Engineer: The target is an ASCH domain-containing protein from Actinomycetes: MGIYKRYFDLIASGAKTTEIRVNDSSRKRLKEGDLLRFKCRDEEVLTRITRIARYADFDEMFEHEPVSSVNPTASKTDQLRNIREIYPPEREALGVVAIGIELVEV

The starting binder is a nanobody: EVQLVESGGGLVQAGESLRLSCAASGSLSGVRLLGWYRQPPGKQREGVAAIARKDTAFYAESVKGRFAISKANAKNTVYLQMNSLRPEDTAVYYCKVDLRTSDYWGQGTQVTVSS

The two are predicted to dock like this:
């Protein structure tokens, strides 16, 4: 998965343990134990899915998911704004998924 | 179980500096995340700074360039250097240690910045 540098650094350092996405057709197939590879420029990191939780929208998701697990130094308000700049309302209407991740160490 | 004790808080004037310390009862090696959080009066607790793997540091936008987080593994201590303090930095500051299985919090240290 290609991602922005800021989010890649959060994952690669282990600071981000929850990835958030809209629940499109490919995300509906994700299962606990699956591997997720994140890519940024020439860098990659491999993670394993430890948990999957689905919600109606990002507001409901942040009622149940720790804000700090997504980004330990960003407020809920900032995180909602940032994710809604990535996903327009028609994409959020598909539902959202919180994906627990852990780094696969080599 | 890890116990955390914060120190270094106090009353200071705007523009001054403080250094917070957080002493841990156990090794900080291999910890997933070390962080400083704060709770301003009447507000929710917010993340201020964190150190993750490979000593990668993250900061809230409101403190970038003014605060610096560090750790000394040999002393099982995490620090927060707070420079150019402002009245809005007034809060109870908490240390957090995140292990893969659980989180641990200190009891907090008060920082008060007067104008």
């Amino acid at each position: 998965m290609g991602i922005y540098k800021r989010y890649f650094d959060l994952i690669a350092s282990g600071a981000k343990t929850t990835e958030i996405r809209v629940n499109d057709s490919s995300r509906k197939r994700l299962k606990e134990g699956d591997l997720l590879r994140f890519k940024c420029r020439d860098e990659e990191v491999l993670t394993r899915i430890t948990r999957i939780a689905r919600y109606a929208d990002f507001d409901e998701m942040f009622e149940h998911e720790p804000v700090s697990s997504v980004n330990p130094t960003a407020s809920k308000t900032d995180q909602l704004r940032n994710i809604r700049e990535i996903y327009p309302p028609e994409r959020e209407a598909l539902g959202v998924v919180a994906i627990g991740i852990e780094l696969v160490e080599v | 179980e890890v116990q955390l004790v914060e120190s270094g808080g106090g009353l200071v004037q705007a523009g001054e500096s403080l250094r917070l310390s957080c002493a841990a009862s156990g090794s900080l090696s291999g910890v997933r995340l070390l962080g400083w959080y704060r709770q301003p009066p009447g507000k929710q607790r917010e993340g201020v700074a964190a150190i993750a793997r490979k000593d990668t540091a993250f900061y809230a936008e409101s403190v970038k360039g003014r605060f610096a987080i560090s750790k000394a593994n040999a002393k099982n201590t995490v620090y927060l250097q707070m420079n150019s303090l402002r009245p809005e930095d007034t809060a109870v500051y908490y240390c957090k240690v995140d292990l893969r299985t659980s989180d641990y919090w200190g009891q907090g240290t008060q920082v008060t910045v007067s104008s």

How does it sit?

Analyst: With residues numbered sequentially along each chain, the nanobody's CDR1 and CDR2 cover a target helix around Asp9 to Ser13, the following loop, and nearby Pro72. Binder Arg32 and Arg53 hydrogen-bond to the target's backbone, while Leu33 and Phe58 supply nonpolar contact. All complexes here are computer models, so every binding outcome is predicted rather than measured.

Engineer: What do the binder mutations R32H, A52I and Y59H do?

Analyst: Arg32 hydrogen-bonds to the backbone of target Gly14 and Ala15 and rests on Thr17. Binder Ala52 meets target Ser13 and Ala15, and binder Tyr59 grazes target Thr73. The variant is far inferior by the score, with no reliable placement. Histidine may lack arginine's reach, or isoleucine may crowd the surface.

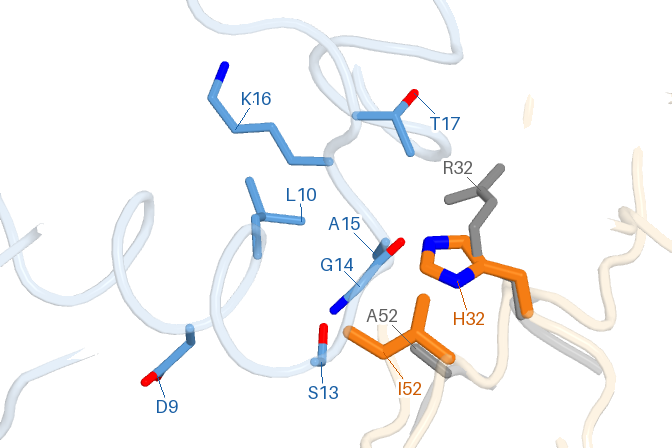
R32H and A52I are overlaid on the earlier pose near target Ser13 to Thr17, with old side chains gray, new ones orange and target residues blue. In every panel, a dashed line is a polar contact in that particular model; some don't hold up in repeat predictions, and the text doesn't count them.

Engineer: And R32Y, T56S and F58Y?

Analyst: Besides Arg32's backbone bonds, this involves Thr56, against target Ser13, and binder Phe58, across target Asp9, Leu10, Ser13 and Ala15. The modelled interface deteriorates sharply, leaving the pose uncertain. Losing arginine or adding a hydroxyl to a snug ring could each be responsible.

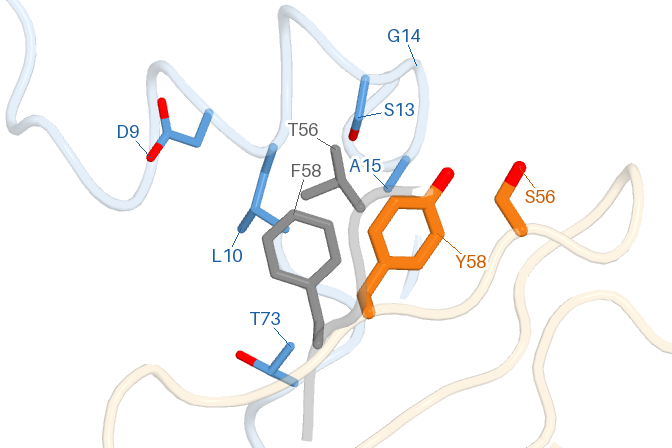
F58Y and T56S appear with target Asp9, Leu10, Ser13 and Ala15.

Engineer: How about L33Y with A52L?

Analyst: Leu33 lies against target Ala15 and Pro72, and binder Ala52 against target Ser13 and Ala15. By the score this is greatly inferior, and no convincing complex emerges. Both side chains grow, probably where room is scarce.

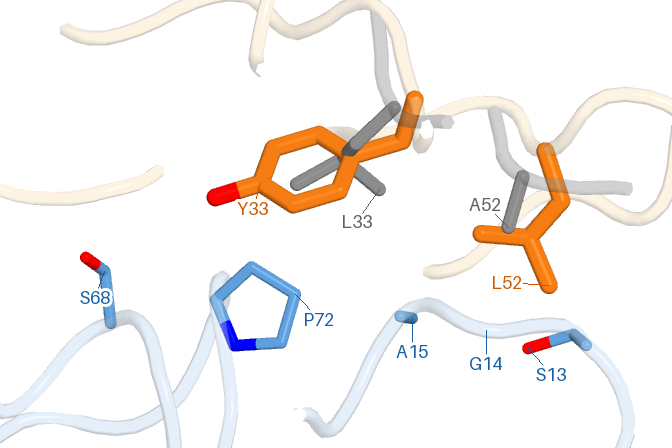
L33Y and A52L are overlaid on the earlier pose near target Ser13, Ala15 and Pro72.

Engineer: What comes of F58M and R100N?

Analyst: Phe58 covers the target helix and Ala15, while Arg100, in CDR3, has no consistent partner. The modelled interface deteriorates. Met58 touches target Ala15 and Pro72 but leaves the helix, and binder Asn100 stays unengaged. A flexible chain seems a poor substitute for a broad ring.

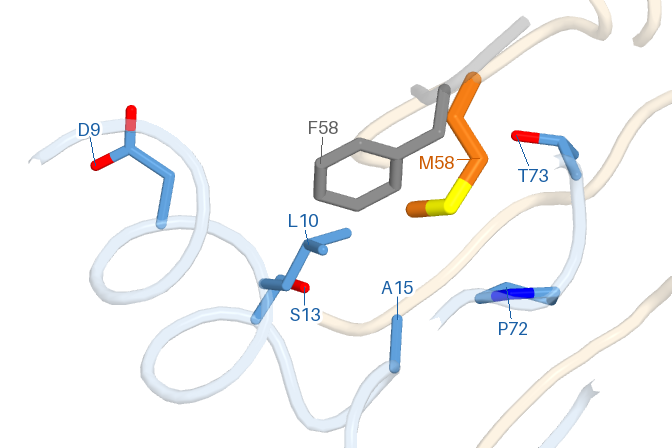
F58M appears with target Asp9, Leu10, Ser13, Ala15 and Pro72.

Engineer: And R53I, F58L and Y59K?

Analyst: Arg53 lies on target Ser13 and Leu103, bonds backbone to backbone with Ser13, and forms a salt bridge with Glu105. Binder Phe58 covers the helix, and Tyr59 brushes target Thr73. This variant is inferior by the score. Ile53 keeps only the Ser13 contacts, Leu58 reaches only target Leu10, and Lys59 still brushes Thr73. Binder Ala52 also loses target Ala15. Thinner packing is a plausible cause.

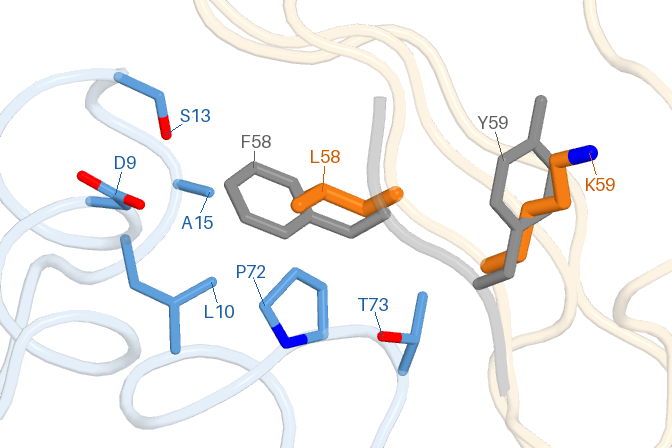
F58L and Y59K are shown near target Leu10, Ser13 and Thr73.

Engineer: What about R53L with K54Y?

Analyst: Arg53 engages target Ser13, Leu103 and Glu105, and its CDR2 neighbor Lys54 has no lasting contact. The modelled interface improves, making this the best design so far. Leu53 retains the backbone bond and packing with target Ser13, and binder Tyr54 skims target Ala12. The salt bridge appears dispensable, though the contacts don't clearly explain the gain.

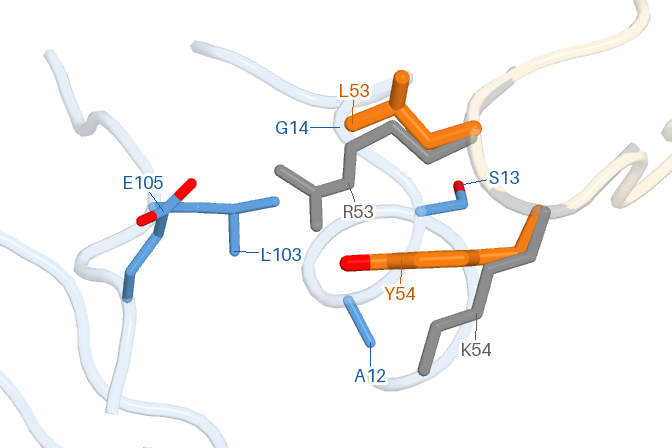
R53L and K54Y appear with target Ala12, Ser13, Leu103 and Glu105.

Engineer: Carrying those forward, what do L33F and F58Y do?

Analyst: Leu33 meets target Ala15 and Pro72, and binder Phe58 spans the helix. The result is far inferior by the score and cannot be placed confidently. Either enlargement might overfill the space around target Ala15.

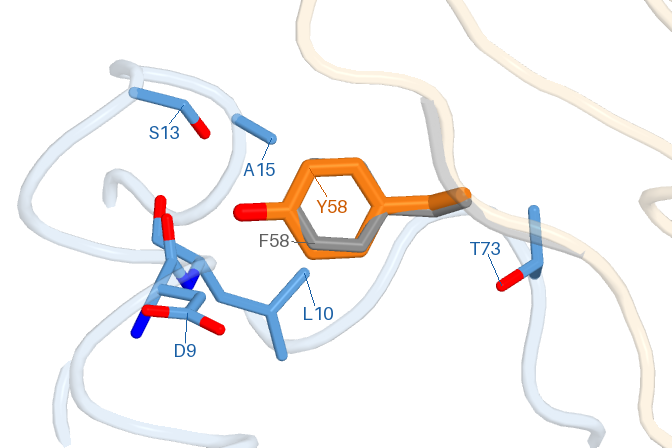
F58Y is overlaid on the earlier pose near target Asp9, Leu10, Ser13 and Ala15.

Engineer: And A52L, F58R and Y59V?

Analyst: Ala52 and Phe58 share target Ser13 and Ala15, and binder Tyr59 just reaches target Thr73. The modelled interface deteriorates severely, with no dependable pose. Bulk at 52 or charge in the ring's largely nonpolar seat could explain it.

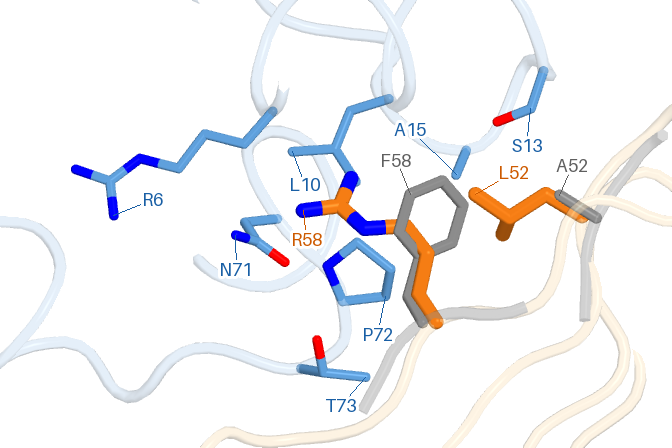
F58R and A52L are overlaid on the earlier pose near target Arg6, Leu10, Ser13 and Ala15.

Engineer: How do R32N, L33G and T56N fare?

Analyst: Arg32 now bonds to target Gly14's backbone and lies against Gly14 and Thr17. Binder Leu33 touches target Ala15 and Pro72, and binder Thr56 touches target Ser13. The variant is much inferior by the score, its placement unresolved. Shortening both CDR1 residues probably sacrifices reach and nonpolar contact.

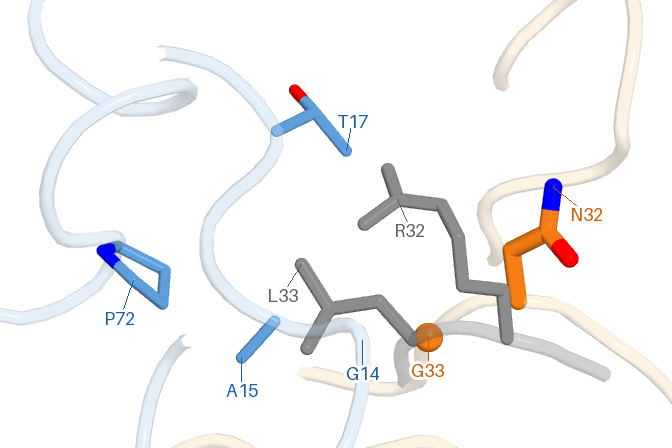
R32N and L33G are overlaid on the earlier pose near target Gly14, Ala15, Thr17 and Pro72.

Engineer: What about L33M, A50S and T56P?

Analyst: Leu33 and Ala50 both rest on target Pro72, and binder Thr56 on target Ser13. The modelled interface deteriorates greatly, and no trustworthy pose remains. Serine adds polarity at a nonpolar contact and proline may distort CDR2, but methionine could also contribute.

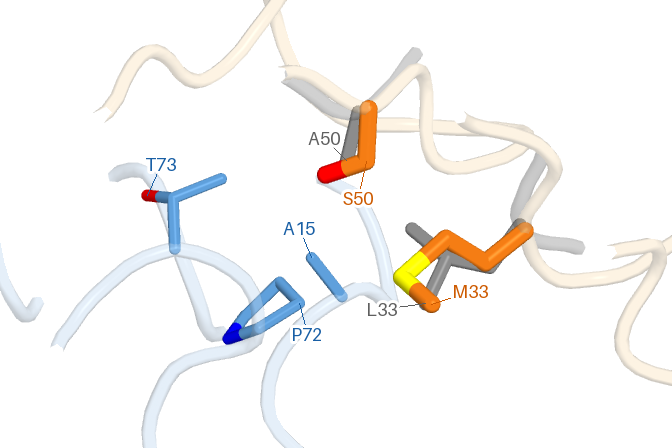
L33M and A50S are overlaid on the earlier pose near target Ala15, Pro72 and Thr73.

Engineer: And R32Y, L53Y and K96S?

Analyst: Arg32 and Leu53 hold the target backbone at Gly14 and Ser13, while CDR3's Lys96 grazes target Ser68. By the score, the variant is far inferior. Its pose is too uncertain to read, but losing Arg32 is again a suspect.

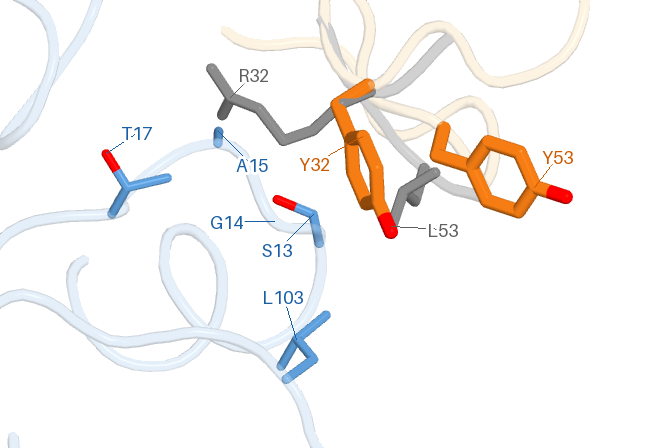
R32Y and L53Y are overlaid on the earlier pose near target Ser13, Gly14, Thr17 and Leu103.

Engineer: What happens with S29F, T56K and R100K?

Analyst: Only Thr56 has a steady partner, target Ser13. This variant is superior by the score and becomes the best design so far. Lys56 keeps that contact and adds packing and a salt bridge with target Asp9, while binder Phe29 and Lys100 make no persistent contact. The charge pair is the likeliest reason, although no variant isolates it.

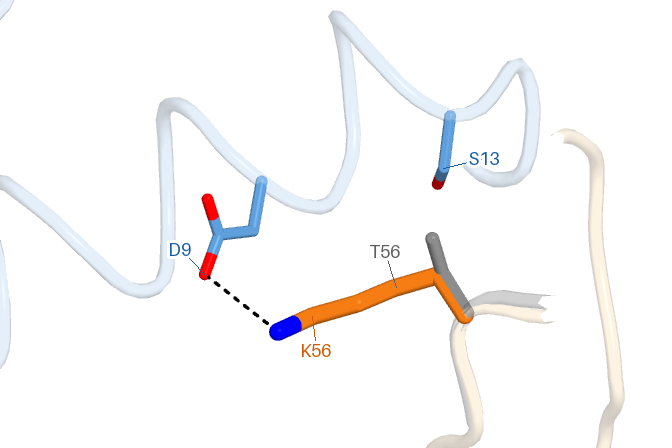
T56K appears with target Asp9 and Ser13.

Engineer: With those three mutations kept, what do R32F, Y54G and Y59M do?

Analyst: Arg32 bonds to target Gly14's backbone and rests on Gly14 and Thr17, while binder Tyr54 and Tyr59 lightly touch target Ala12 and Thr73, respectively. The modelled interface deteriorates drastically, and the binder's position is unclear. Phenylalanine's side chain cannot donate arginine's hydrogen bond, a likely cost, though glycine might also loosen CDR2.

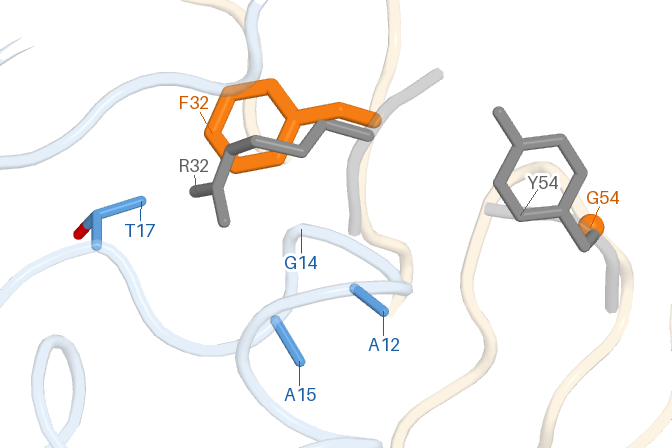
R32F and Y54G are overlaid on the earlier pose near target Ala12, Gly14, Ala15 and Thr17.

Engineer: How about L53R, Y54R and T101D?

Analyst: Leu53 holds target Ser13, binder Tyr54 skims target Ala12, and CDR3's Thr101 has no regular contact. The variant is inferior by the score. Arg53 regains target Leu103 and the Glu105 salt bridge, but binder Arg54 and Asp101 are unengaged, and Arg32 loses its packing against target Gly14. Restoring a salt bridge apparently doesn't outweigh the other changes.

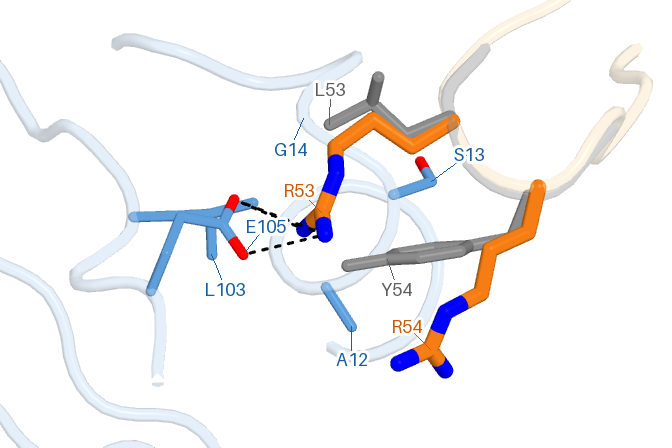
L53R and Y54R appear with target Ala12, Ser13, Gly14, Leu103 and Glu105.

Engineer: And R32I, L53I and F58S?

Analyst: Arg32 and Leu53 make the hydrogen bonds to target Gly14 and Ser13, and binder Phe58 lies across the helix. The modelled interface deteriorates steeply, with no credible arrangement. Isoleucine at 32 offers no side-chain hydrogen bond, and serine is far smaller than the ring, so two anchors may be lost together.

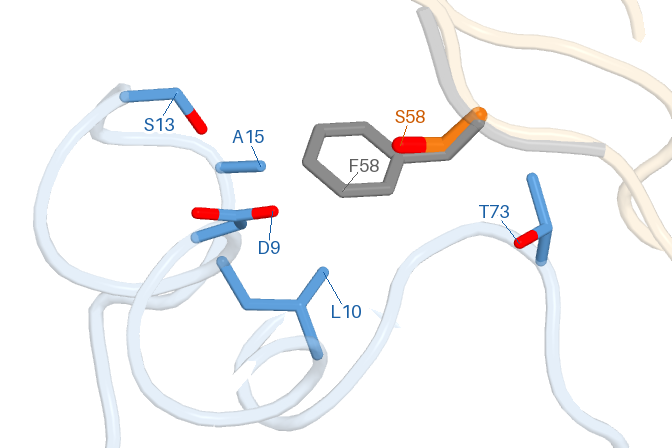
F58S is overlaid on the earlier pose near target Asp9, Leu10, Ser13 and Ala15.

Engineer: What comes of L53D, Y54F and F58W?

Analyst: Leu53 sits against target Ser13, binder Tyr54 brushes target Ala12, and binder Phe58 covers target Asp9, Leu10, Ser13 and Ala15. By the score this is far inferior, and its pose is doubtful. Tryptophan may be too large for the site, or aspartate may be repelled by target Glu105.

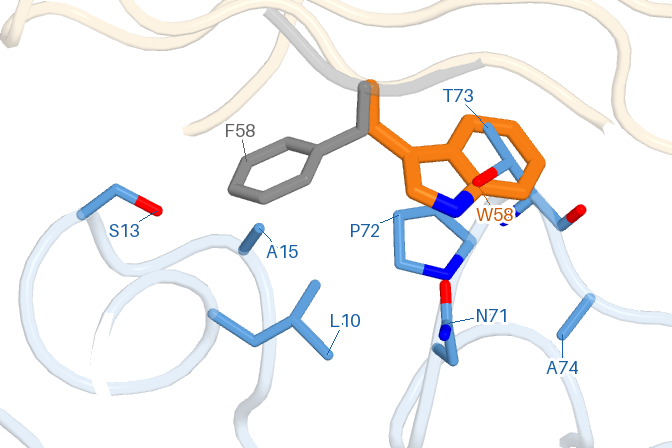
F58W is overlaid on the earlier pose near target Leu10, Ser13, Ala15 and Pro72.

Engineer: What about A52G, A57T and D103A?

Analyst: Ala52 touches target Ser13 and Ala15, while binder Ala57 in CDR2 and Asp103 in CDR3 have no lasting partners. The modelled interface improves, and these mutations are kept. Gly52 only grazes target Ser13, and binder Thr57 and Ala103 stay unengaged, so their contacts don't explain the gain. Glycine might ease a tight fit, or removing a negative charge might help near the target's glutamates.

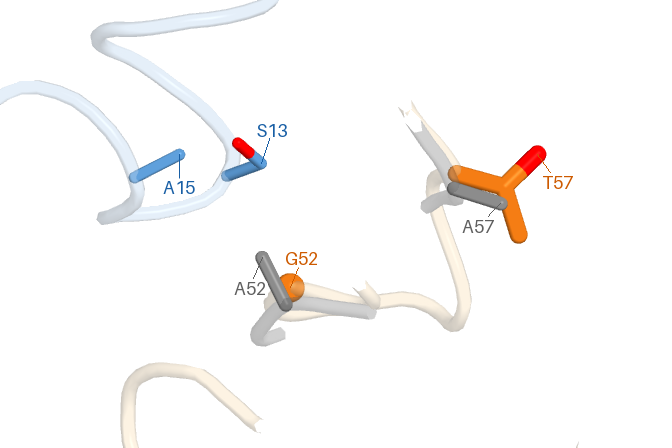
A52G and A57T appear with target Ser13 and Ala15.

Engineer: Which design is best overall?

Analyst: That last variant, which carries S29F, A52G, R53L, K54Y, T56K, A57T, R100K and D103A: EVQLVESGGGLVQAGESLRLSCAASGSLFGVRLLGWYRQPPGKQREGVAAIGLYDKTFYAESVKGRFAISKANAKNTVYLQMNSLRPEDTAVYYCKVDLKTSAYWGQGTQVTVSS

It is far superior to the start by the score, and its interface is confidently predicted. In this design, binder Lys100 also forms a salt bridge with target Glu102.

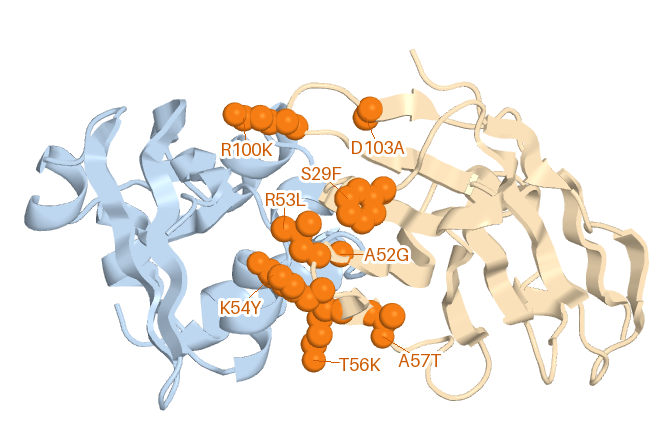
The whole final complex shows the target in pale blue and the binder in pale orange, with side chains that differ from the start as orange spheres.

Engineer: So what does this target want from a binder?

Analyst: The predictions favor hydrogen bonds to the backbone where the target helix ends, made by the side chain of binder Arg32 to target Gly14 and by the backbone of binder Leu53 to target Ser13. Beside these they favor closely fitted nonpolar side chains: leucine at 33 against target Ala15 and Pro72, and phenylalanine at 58 across the helix. Lysines at binder 56 and 100 complement target Asp9 and Glu102, whereas a salt bridge to target Glu105 seems unnecessary.

They disfavor replacing binder Arg32, Leu33 or Phe58, even with similar residues, and putting bulk at 52, where alanine or glycine fits. Because every variant combines mutations, these preferences are inferences from recurring patterns.